# Fitting a minibinder to a FAS1 domain

How do you grip a surface where oily and aromatic side chains lie among serines and charges of both signs? Every polar group that a binder covers gives up water and needs something in return. That is the problem this mostly helical site on a FAS1 domain-containing protein from Agaricales poses for an 86-residue minibinder. All structures and outcomes here are computed, and none is measured.

Target: MPSLADLLTIESSASVFYSYARELSLSEVFSQEREGQGLTLLVPTNKAVMALARKPHQGPSPANTDSDVTISEEEFERNSKDNVRRWVEAHIIPKSLLTFSKHATYDTLLEGKSISFISDLEGDEASEDWKKVAIEERINILSMRKASNGVMYLIDGTIDPESGST

Starting binder: GREELLERLENDREHAEHIAELLGSPHKGYRRFGLDRFDRFREDKEKRIKAAKKAAKSKSKKEAALARLEIEVLEGLLARLRRAAQ

Here is the predicted structure of the unmutated complex.
Amino acid sequence: MPSLADLLTIESSASVFYSYARELSLSEVFSQEREGQGLTLLVPTNKAVMALARKPHQGPSPANTDSDVTISEEEFERNSKDNVRRWVEAHIIPKSLLTFSKHATYDTLLEGKSISFISDLEGDEASEDWKKVAIEERINILSMRKASNGVMYLIDGTIDPESGST
Amino acid sequence: GREELLERLENDREHAEHIAELLGSPHKGYRRFGLDRFDRFREDKEKRIKAAKKAAKSKSKKEAALARLEIEVLEGLLARLRRAAQ
Repeated sequence: MPSLADLLTIESSASVFYSYARELSLSEVFSQEREGQGLTLLVPTNKAVMALARKPHQGPSPANTDSDVTISEEEFERNSKDNVRRWVEAHIIPKSLLTFSKHATYDTLLEGKSISFISDLEGDEASEDWKKVAIEERINILSMRKASNGVMYLIDGTIDPESGST
Repeated sequence: GREELLERLENDREHAEHIAELLGSPHKGYRRFGLDRFDRFREDKEKRIKAAKKAAKSKSKKEAALARLEIEVLEGLLARLRRAAQ
């Protein structure tokens, strides 16, 4: 059974997400189970990433900023890397298998960021069926692949690491 | 098969378009970020083009035709990105 790292290299519709994720030291997490739990990856398609108004490296939109603040190229690059790290981490849940209910919430690797999952279930029902799950009320799951160390869901939108940013 | 290749190539077009948007940014820092992404994309696609050139010599007319299509599309994407990168 392939690892999550292997699945990311195989899935052609995830190539933009993978290009961002590979810059992080996540191969240890994607490849190893020695540290305990597996992962769930919510992997946006290339099309979903292209729909972003602000790209992952740009970070949150500055509110009422002068925009004239000059920073060194080195500081700019560090900020861009941090923005990418936060964005990628917001798509990763440190749990190998999700159970969905009418409304479930799971924490991501990004501290302070949780993701809501809404399902067409009743009462206290729980299911692993991803096909009718809405993520963050708007994002659909297109496919699922199991890996040796977790699950990869291909999704048709992106997770906002800044929750409520506009 | 043919359908799998076409889907893969469409995803490659989407990835290239993403990089082209980065390269078209008026901000020097964002454009440099795009150049780094282009370098990696180019390296990956050049390896695929090299492999496809070997496959284009296949005795199977279907396999050779698919390989030539892949080369044509990928080389076109790289040419577009080179122009965007200046």

Every swap is made in the binder, and each design is compared with the baseline, the best design so far.

## E14R/K28F/Y30F

Glu14, on the binder's first helix, touches target Asn46, Lys47 and Met50. On its second helix, Tyr30 meets target His57, Gln58 and Phe76, while Lys28 has no regular partner. Is E14R/K28F/Y30F likely to harm binding?

Yes, the predicted harm is large. No reliable bound arrangement emerges, so contacts cannot tell us which swap is responsible.

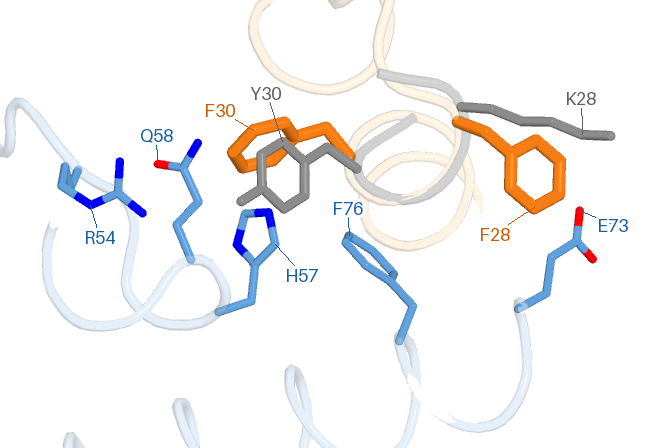
Y30F and K28F are overlaid on the earlier pose, with old side chains gray, new ones orange, and target His57, Gln58, Glu73 and Phe76 blue. Each close-up shows one of several predicted models, with close polar atoms joined by dashes; the text counts only contacts that most of the models share.

## R8H/Y30I/F33H

Binder Arg8, on the first helix, touches target Ser12. Binder Phe33 meets target Tyr20 and Val84, and shares target His57 with Tyr30. What is your verdict on R8H/Y30I/F33H: help, hindrance or neither?

A severe hindrance, by prediction. Again the binder cannot be placed with confidence, perhaps because two aromatic contacts change together.

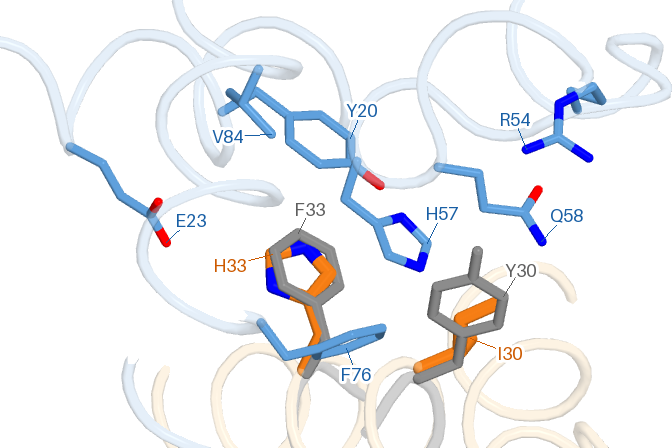
F33H and Y30I are overlaid on the earlier pose near target Tyr20, His57 and Phe76.

## E14D/E21V/R32Y

Binder Glu14 lies against target Asn46, Lys47 and Met50. Binder Glu21 forms a salt bridge with target Lys55, as Arg32 does with target Glu73 and Glu77. Does E14D/E21V/R32Y make the binder less sticky?

Yes, less sticky in the model. The shorter Asp14 reaches only target Met50, and neither Val21 nor Tyr32 can form a salt bridge. Any of these losses could contribute.

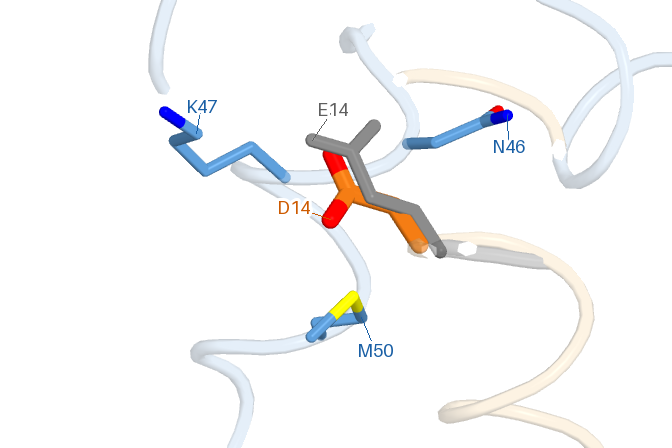
E14D is shown beside target Asn46, Lys47 and Met50.

## R8H/R32I/R37I

Consider three binder arginines: Arg8 touches target Ser12, Arg32 pairs with target Glu73 and Glu77, and Arg37, on the second helix, with target Glu23. Would you estimate that R8H/R32I/R37I improves, impairs or maintains binding?

It likely impairs it. His8 keeps its contact and Ile37 finds target Tyr20, but Ile32 only grazes target Glu77. The new packing may not repay losing salt bridges at two positions.

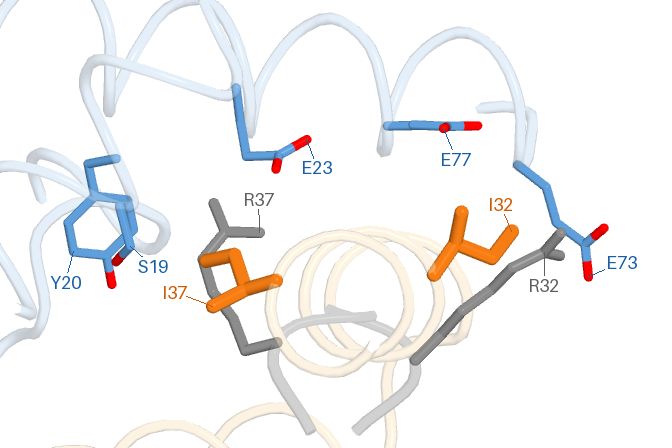
R37I and R32I appear with target Tyr20, Glu23, Glu73 and Glu77.

## R8Y/E14Y/H15V

Along the binder's first helix, Arg8 meets target Ser12, Glu14 covers the target's Met50 patch, and His15 hydrogen-bonds to target Ser15 while resting on Val16. Is R8Y/E14Y/H15V an upgrade?

No, a steep predicted downgrade. Both tyrosines keep the old partners, but Val15 loses the hydrogen bond and scarcely reaches the target. That makes H15V a suspect, though it is not tested alone.

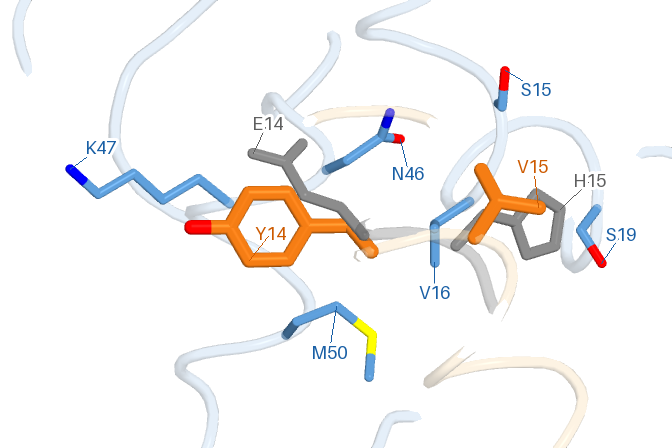
E14Y and H15V face target Ser15, Val16, Asn46, Lys47 and Met50.

## E17D

Binder Glu17, on the first helix, leans on target Met50. Does E17D do anything to binding at all?

Not really, it is predicted to be neutral. Aspartate keeps both the charge and the contact, so the extra methylene seems dispensable. The starting design remains the baseline.

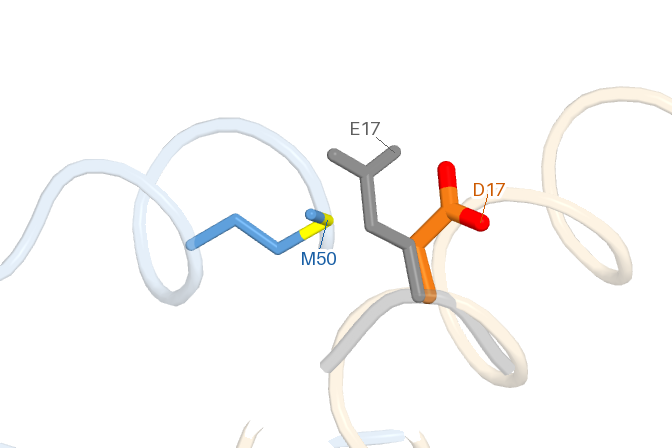
E17D is shown next to target Met50.

## H27R/F33L/R40H

His27, in a binder loop, has no lasting contact. Binder Phe33 touches target Tyr20, His57 and Val84, and binder Arg40 sits near target Arg22. Is H27R/F33L/R40H likely to be harmful?

No, likely beneficial, and all three swaps enter the baseline. Arg27 lies against target Phe76, Leu33 retains target His57, and His40 rests on target Arg22. Histidine is mostly uncharged and plausibly relieves repulsion between the arginines, although no swap can claim the credit alone. The gain comes despite binder Glu21 and Asp44 losing their salt bridges.

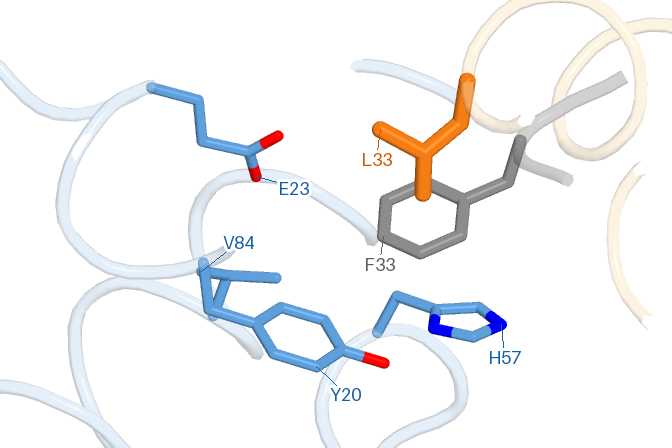
F33L sits among target Tyr20, Glu23, His57 and Val84.

## R37M

Binder Arg37 now hydrogen-bonds to target Ser19, lies along Ser19 and Tyr20, and pairs with target Glu23. Would you call R37M a help, a hindrance or neither?

A predicted help, and it is carried forward. Met37 gives up the polar bonds but keeps the packing. A flexible, uncharged chain probably covers this spot at a lower cost in shed water. The earlier isoleucine here came with other swaps, which may have hidden any similar benefit.

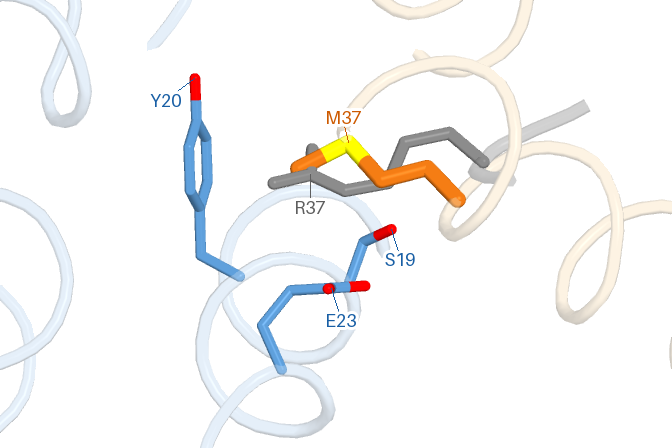
R37M is shown against target Ser19, Tyr20 and Glu23.

## N11D/Y30I/R32K

Binder Asn11 touches target Ser12 and Ser13 and has a backbone hydrogen bond with target Asn46. Tyr30 covers target His57, Gln58 and Phe76, and Arg32 pairs with target Glu77. With N11D/Y30I/R32K, is the binder less sticky?

No, it is modelled as about equally sticky, and the baseline stands. Asp11 gains hydrogen bonds to both serines but approaches the like-charged target Glu11. Ile30 loses target Gln58, while Lys32 preserves the salt bridge. Gains and losses may cancel.

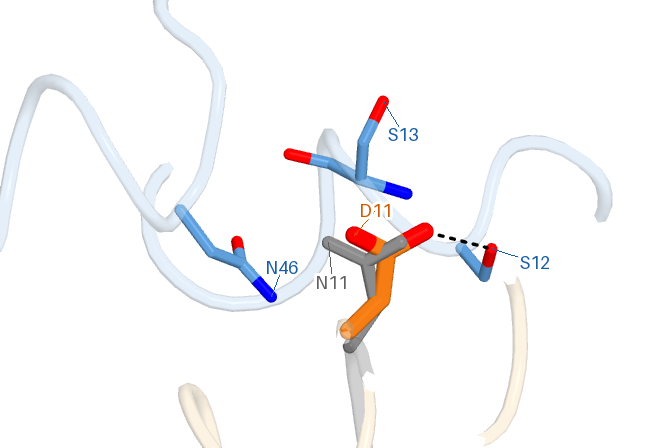
N11D appears beside target Ser12, Ser13 and Asn46.

## E14L/H18N/K62S

Binder Glu14 now touches only target Asn46. Binder His18 hydrogen-bonds to target Tyr20 and also contacts the target's Val16, Met50 and Lys55. Lys62, on the binder's third helix, has no regular partner. Do you expect E14L/H18N/K62S to improve, impair or maintain binding?

It likely improves it, and this design becomes the baseline. Leu14 spans target Asn46, Lys47 and Met50, Asn18 hydrogen-bonds to both target Tyr20 and Lys55, and binder Glu21 regains its bridge to that lysine. Ser62 stays uninvolved. Leucine plausibly suits the oily methionine and a compact amide its polar neighbours, but their contributions cannot be separated.

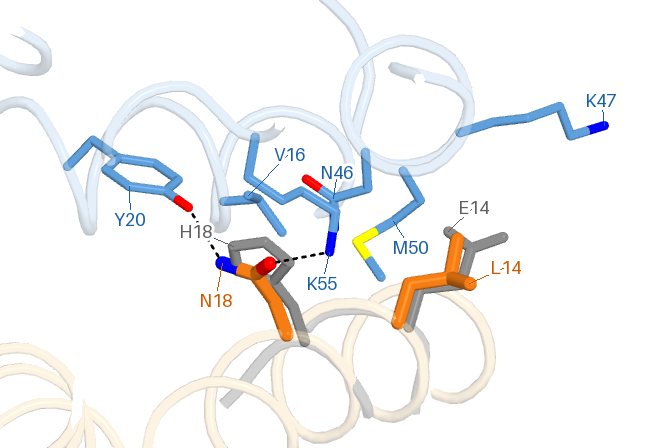
H18N and E14L face target Tyr20, Asn46, Lys47, Met50 and Lys55.

## E21P/Y30L/R32E

Binder Glu21 and Arg32 pair with target Lys55 and Glu77 respectively, and Tyr30 covers target His57, Gln58 and Phe76. Is E21P/Y30L/R32E an upgrade?

No, a computed downgrade. Both bridges disappear, Glu32 sets a negative charge beside target Glu77, and Leu30 loses target Gln58. Poorer charge matching is a likely cause, and proline may also strain the first helix.

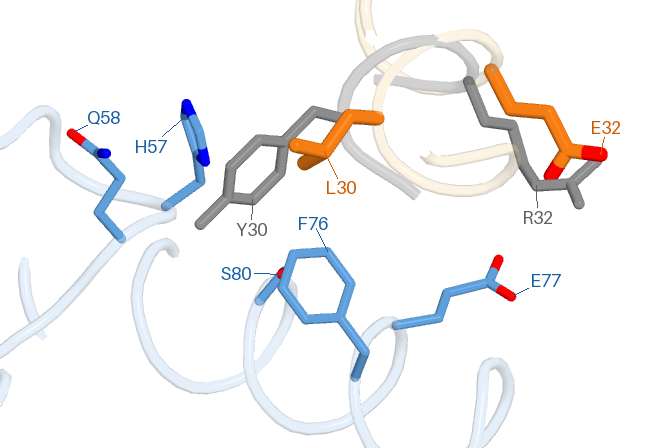
Y30L and R32E appear with target His57, Gln58, Phe76 and Glu77.

## L14E/N18Y/Y30R

Binder Leu14 covers the target's Met50 patch, Asn18 links target Tyr20 and Lys55, and Tyr30 meets target His57, Gln58 and Phe76. Does L14E/N18Y/Y30R change binding at all?

Yes, it is predicted to weaken it greatly. Glu14 loses target Asn46, yet Tyr18 touches more of the target and Arg30 keeps the old partners, so contacts explain the drop only partly. Tyr18 does forfeit the hydrogen bond to target Lys55, and covering the new charges may be costly.

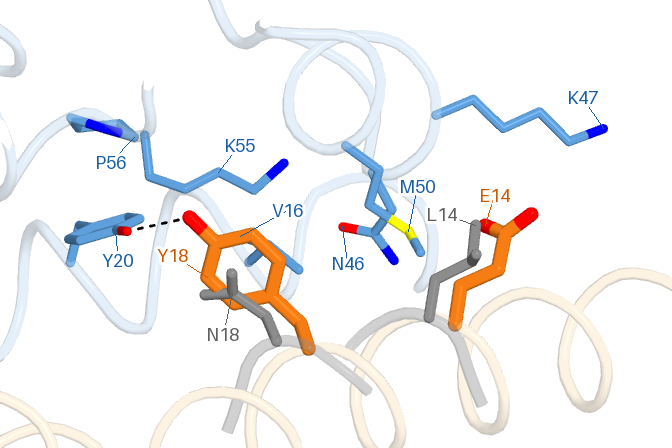
N18Y and L14E are shown near target Tyr20, Asn46, Met50 and Lys55.

## R8L

Binder Arg8 still rests on target Ser12. Is R8L likely to hurt binding?

No, it is likely neutral, and the baseline keeps arginine. Leu8 makes the same contact, which suggests that this position does not need a charge.

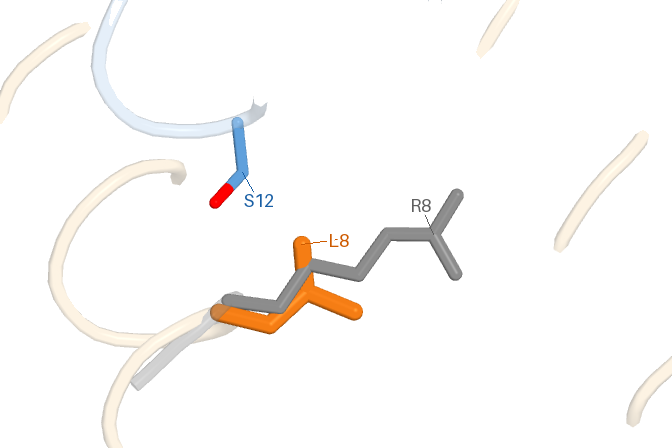
R8L is shown beside target Ser12.

## R8N/K28R/R32W

Binder Arg8 touches target Ser12, Lys28 brushes target Glu73, and Arg32 pairs with target Glu77. How would you judge R8N/K28R/R32W: help, hindrance or neither?

Neither, by prediction, so the baseline holds. Asn8 hydrogen-bonds to target Ser12. Trp32 finds no steady partner, but Arg28 forms salt bridges with target Glu74 and Glu77, perhaps taking over the role of binder Arg32.

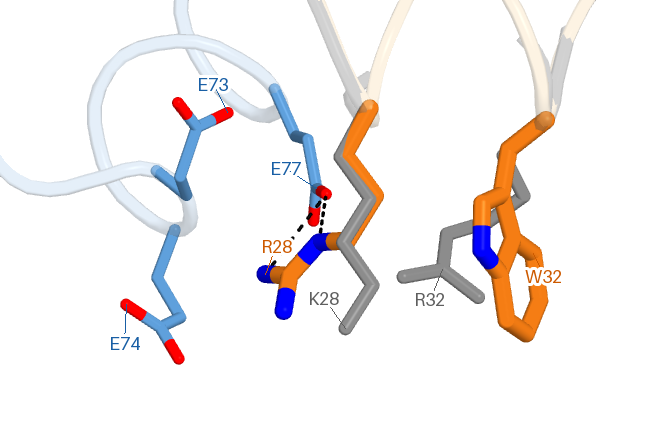
K28R and R32W appear near target Glu73, Glu74 and Glu77.

## L22R

Binder Leu22, on the first helix, sits against target His57. Does L22R leave the binder less sticky?

Yes, far less sticky in the model, although Arg22 touches and hydrogen-bonds to both target Tyr20 and His57. These contacts do not explain the loss. Confining a long, charged side chain here may cost more than its bonds return.

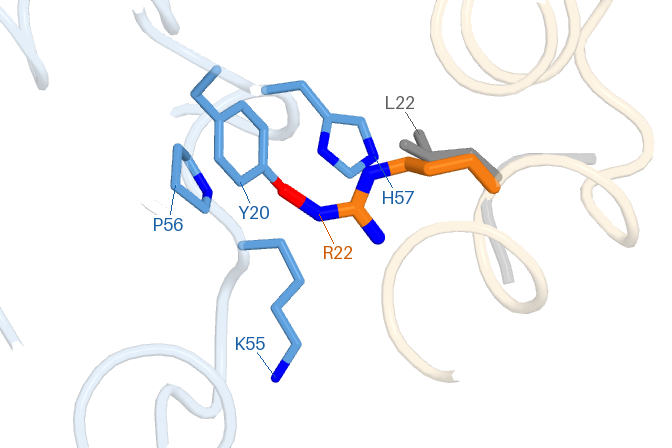
L22R sits among target Tyr20, Lys55, Pro56 and His57.

## The design with E14L/H18N/H27R/F33L/R37M/R40H/K62S

The best design overall carries these seven swaps. It is predicted to bind far better than the start, with a confidently modelled interface.

Final binder: GREELLERLENDRLHAENIAELLGSPRKGYRRLGLDMFDHFREDKEKRIKAAKKAAKSKSKSEAALARLEIEVLEGLLARLRRAAQ

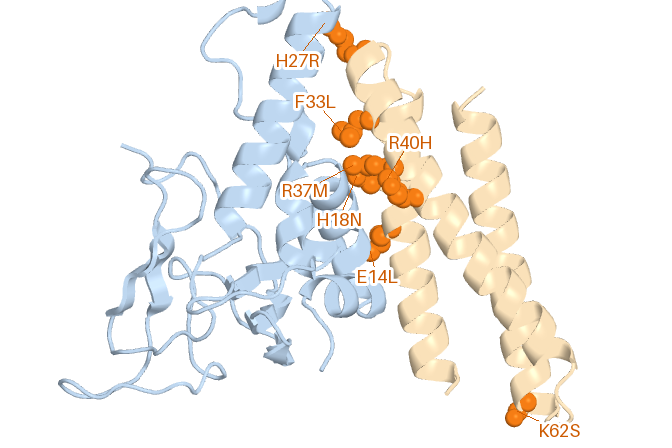
The final complex shows the target in pale blue, the binder in pale orange, and the changed side chains as orange spheres.

## What does this target want?

The predictions favor nonpolar binder side chains at the heart of the site. Single swaps give the clearest evidence: Leu22 against target His57 and Met37 against target Ser19 and Tyr20 each outperform arginine, despite its extra polar bonds.

Grouped swaps more tentatively support binder Leu14 on target Met50, Leu33 and Tyr30 around target His57, and Arg27 on target Phe76. They also point to hydrogen bonds from binder His15 to target Ser15, and from a compact Asn18 to target Tyr20 and Lys55.

For charge, the models lean toward an acid at binder position 21 facing target Lys55, a base at 32 or perhaps 28 facing target Glu77, and a largely neutral residue at 40 beside target Arg22. Binder positions 8 and 17 tolerate some change. The predictions argue against arginine at 22 or 37 and, less certainly, against proline at 21, an acid at 32 or valine at 15.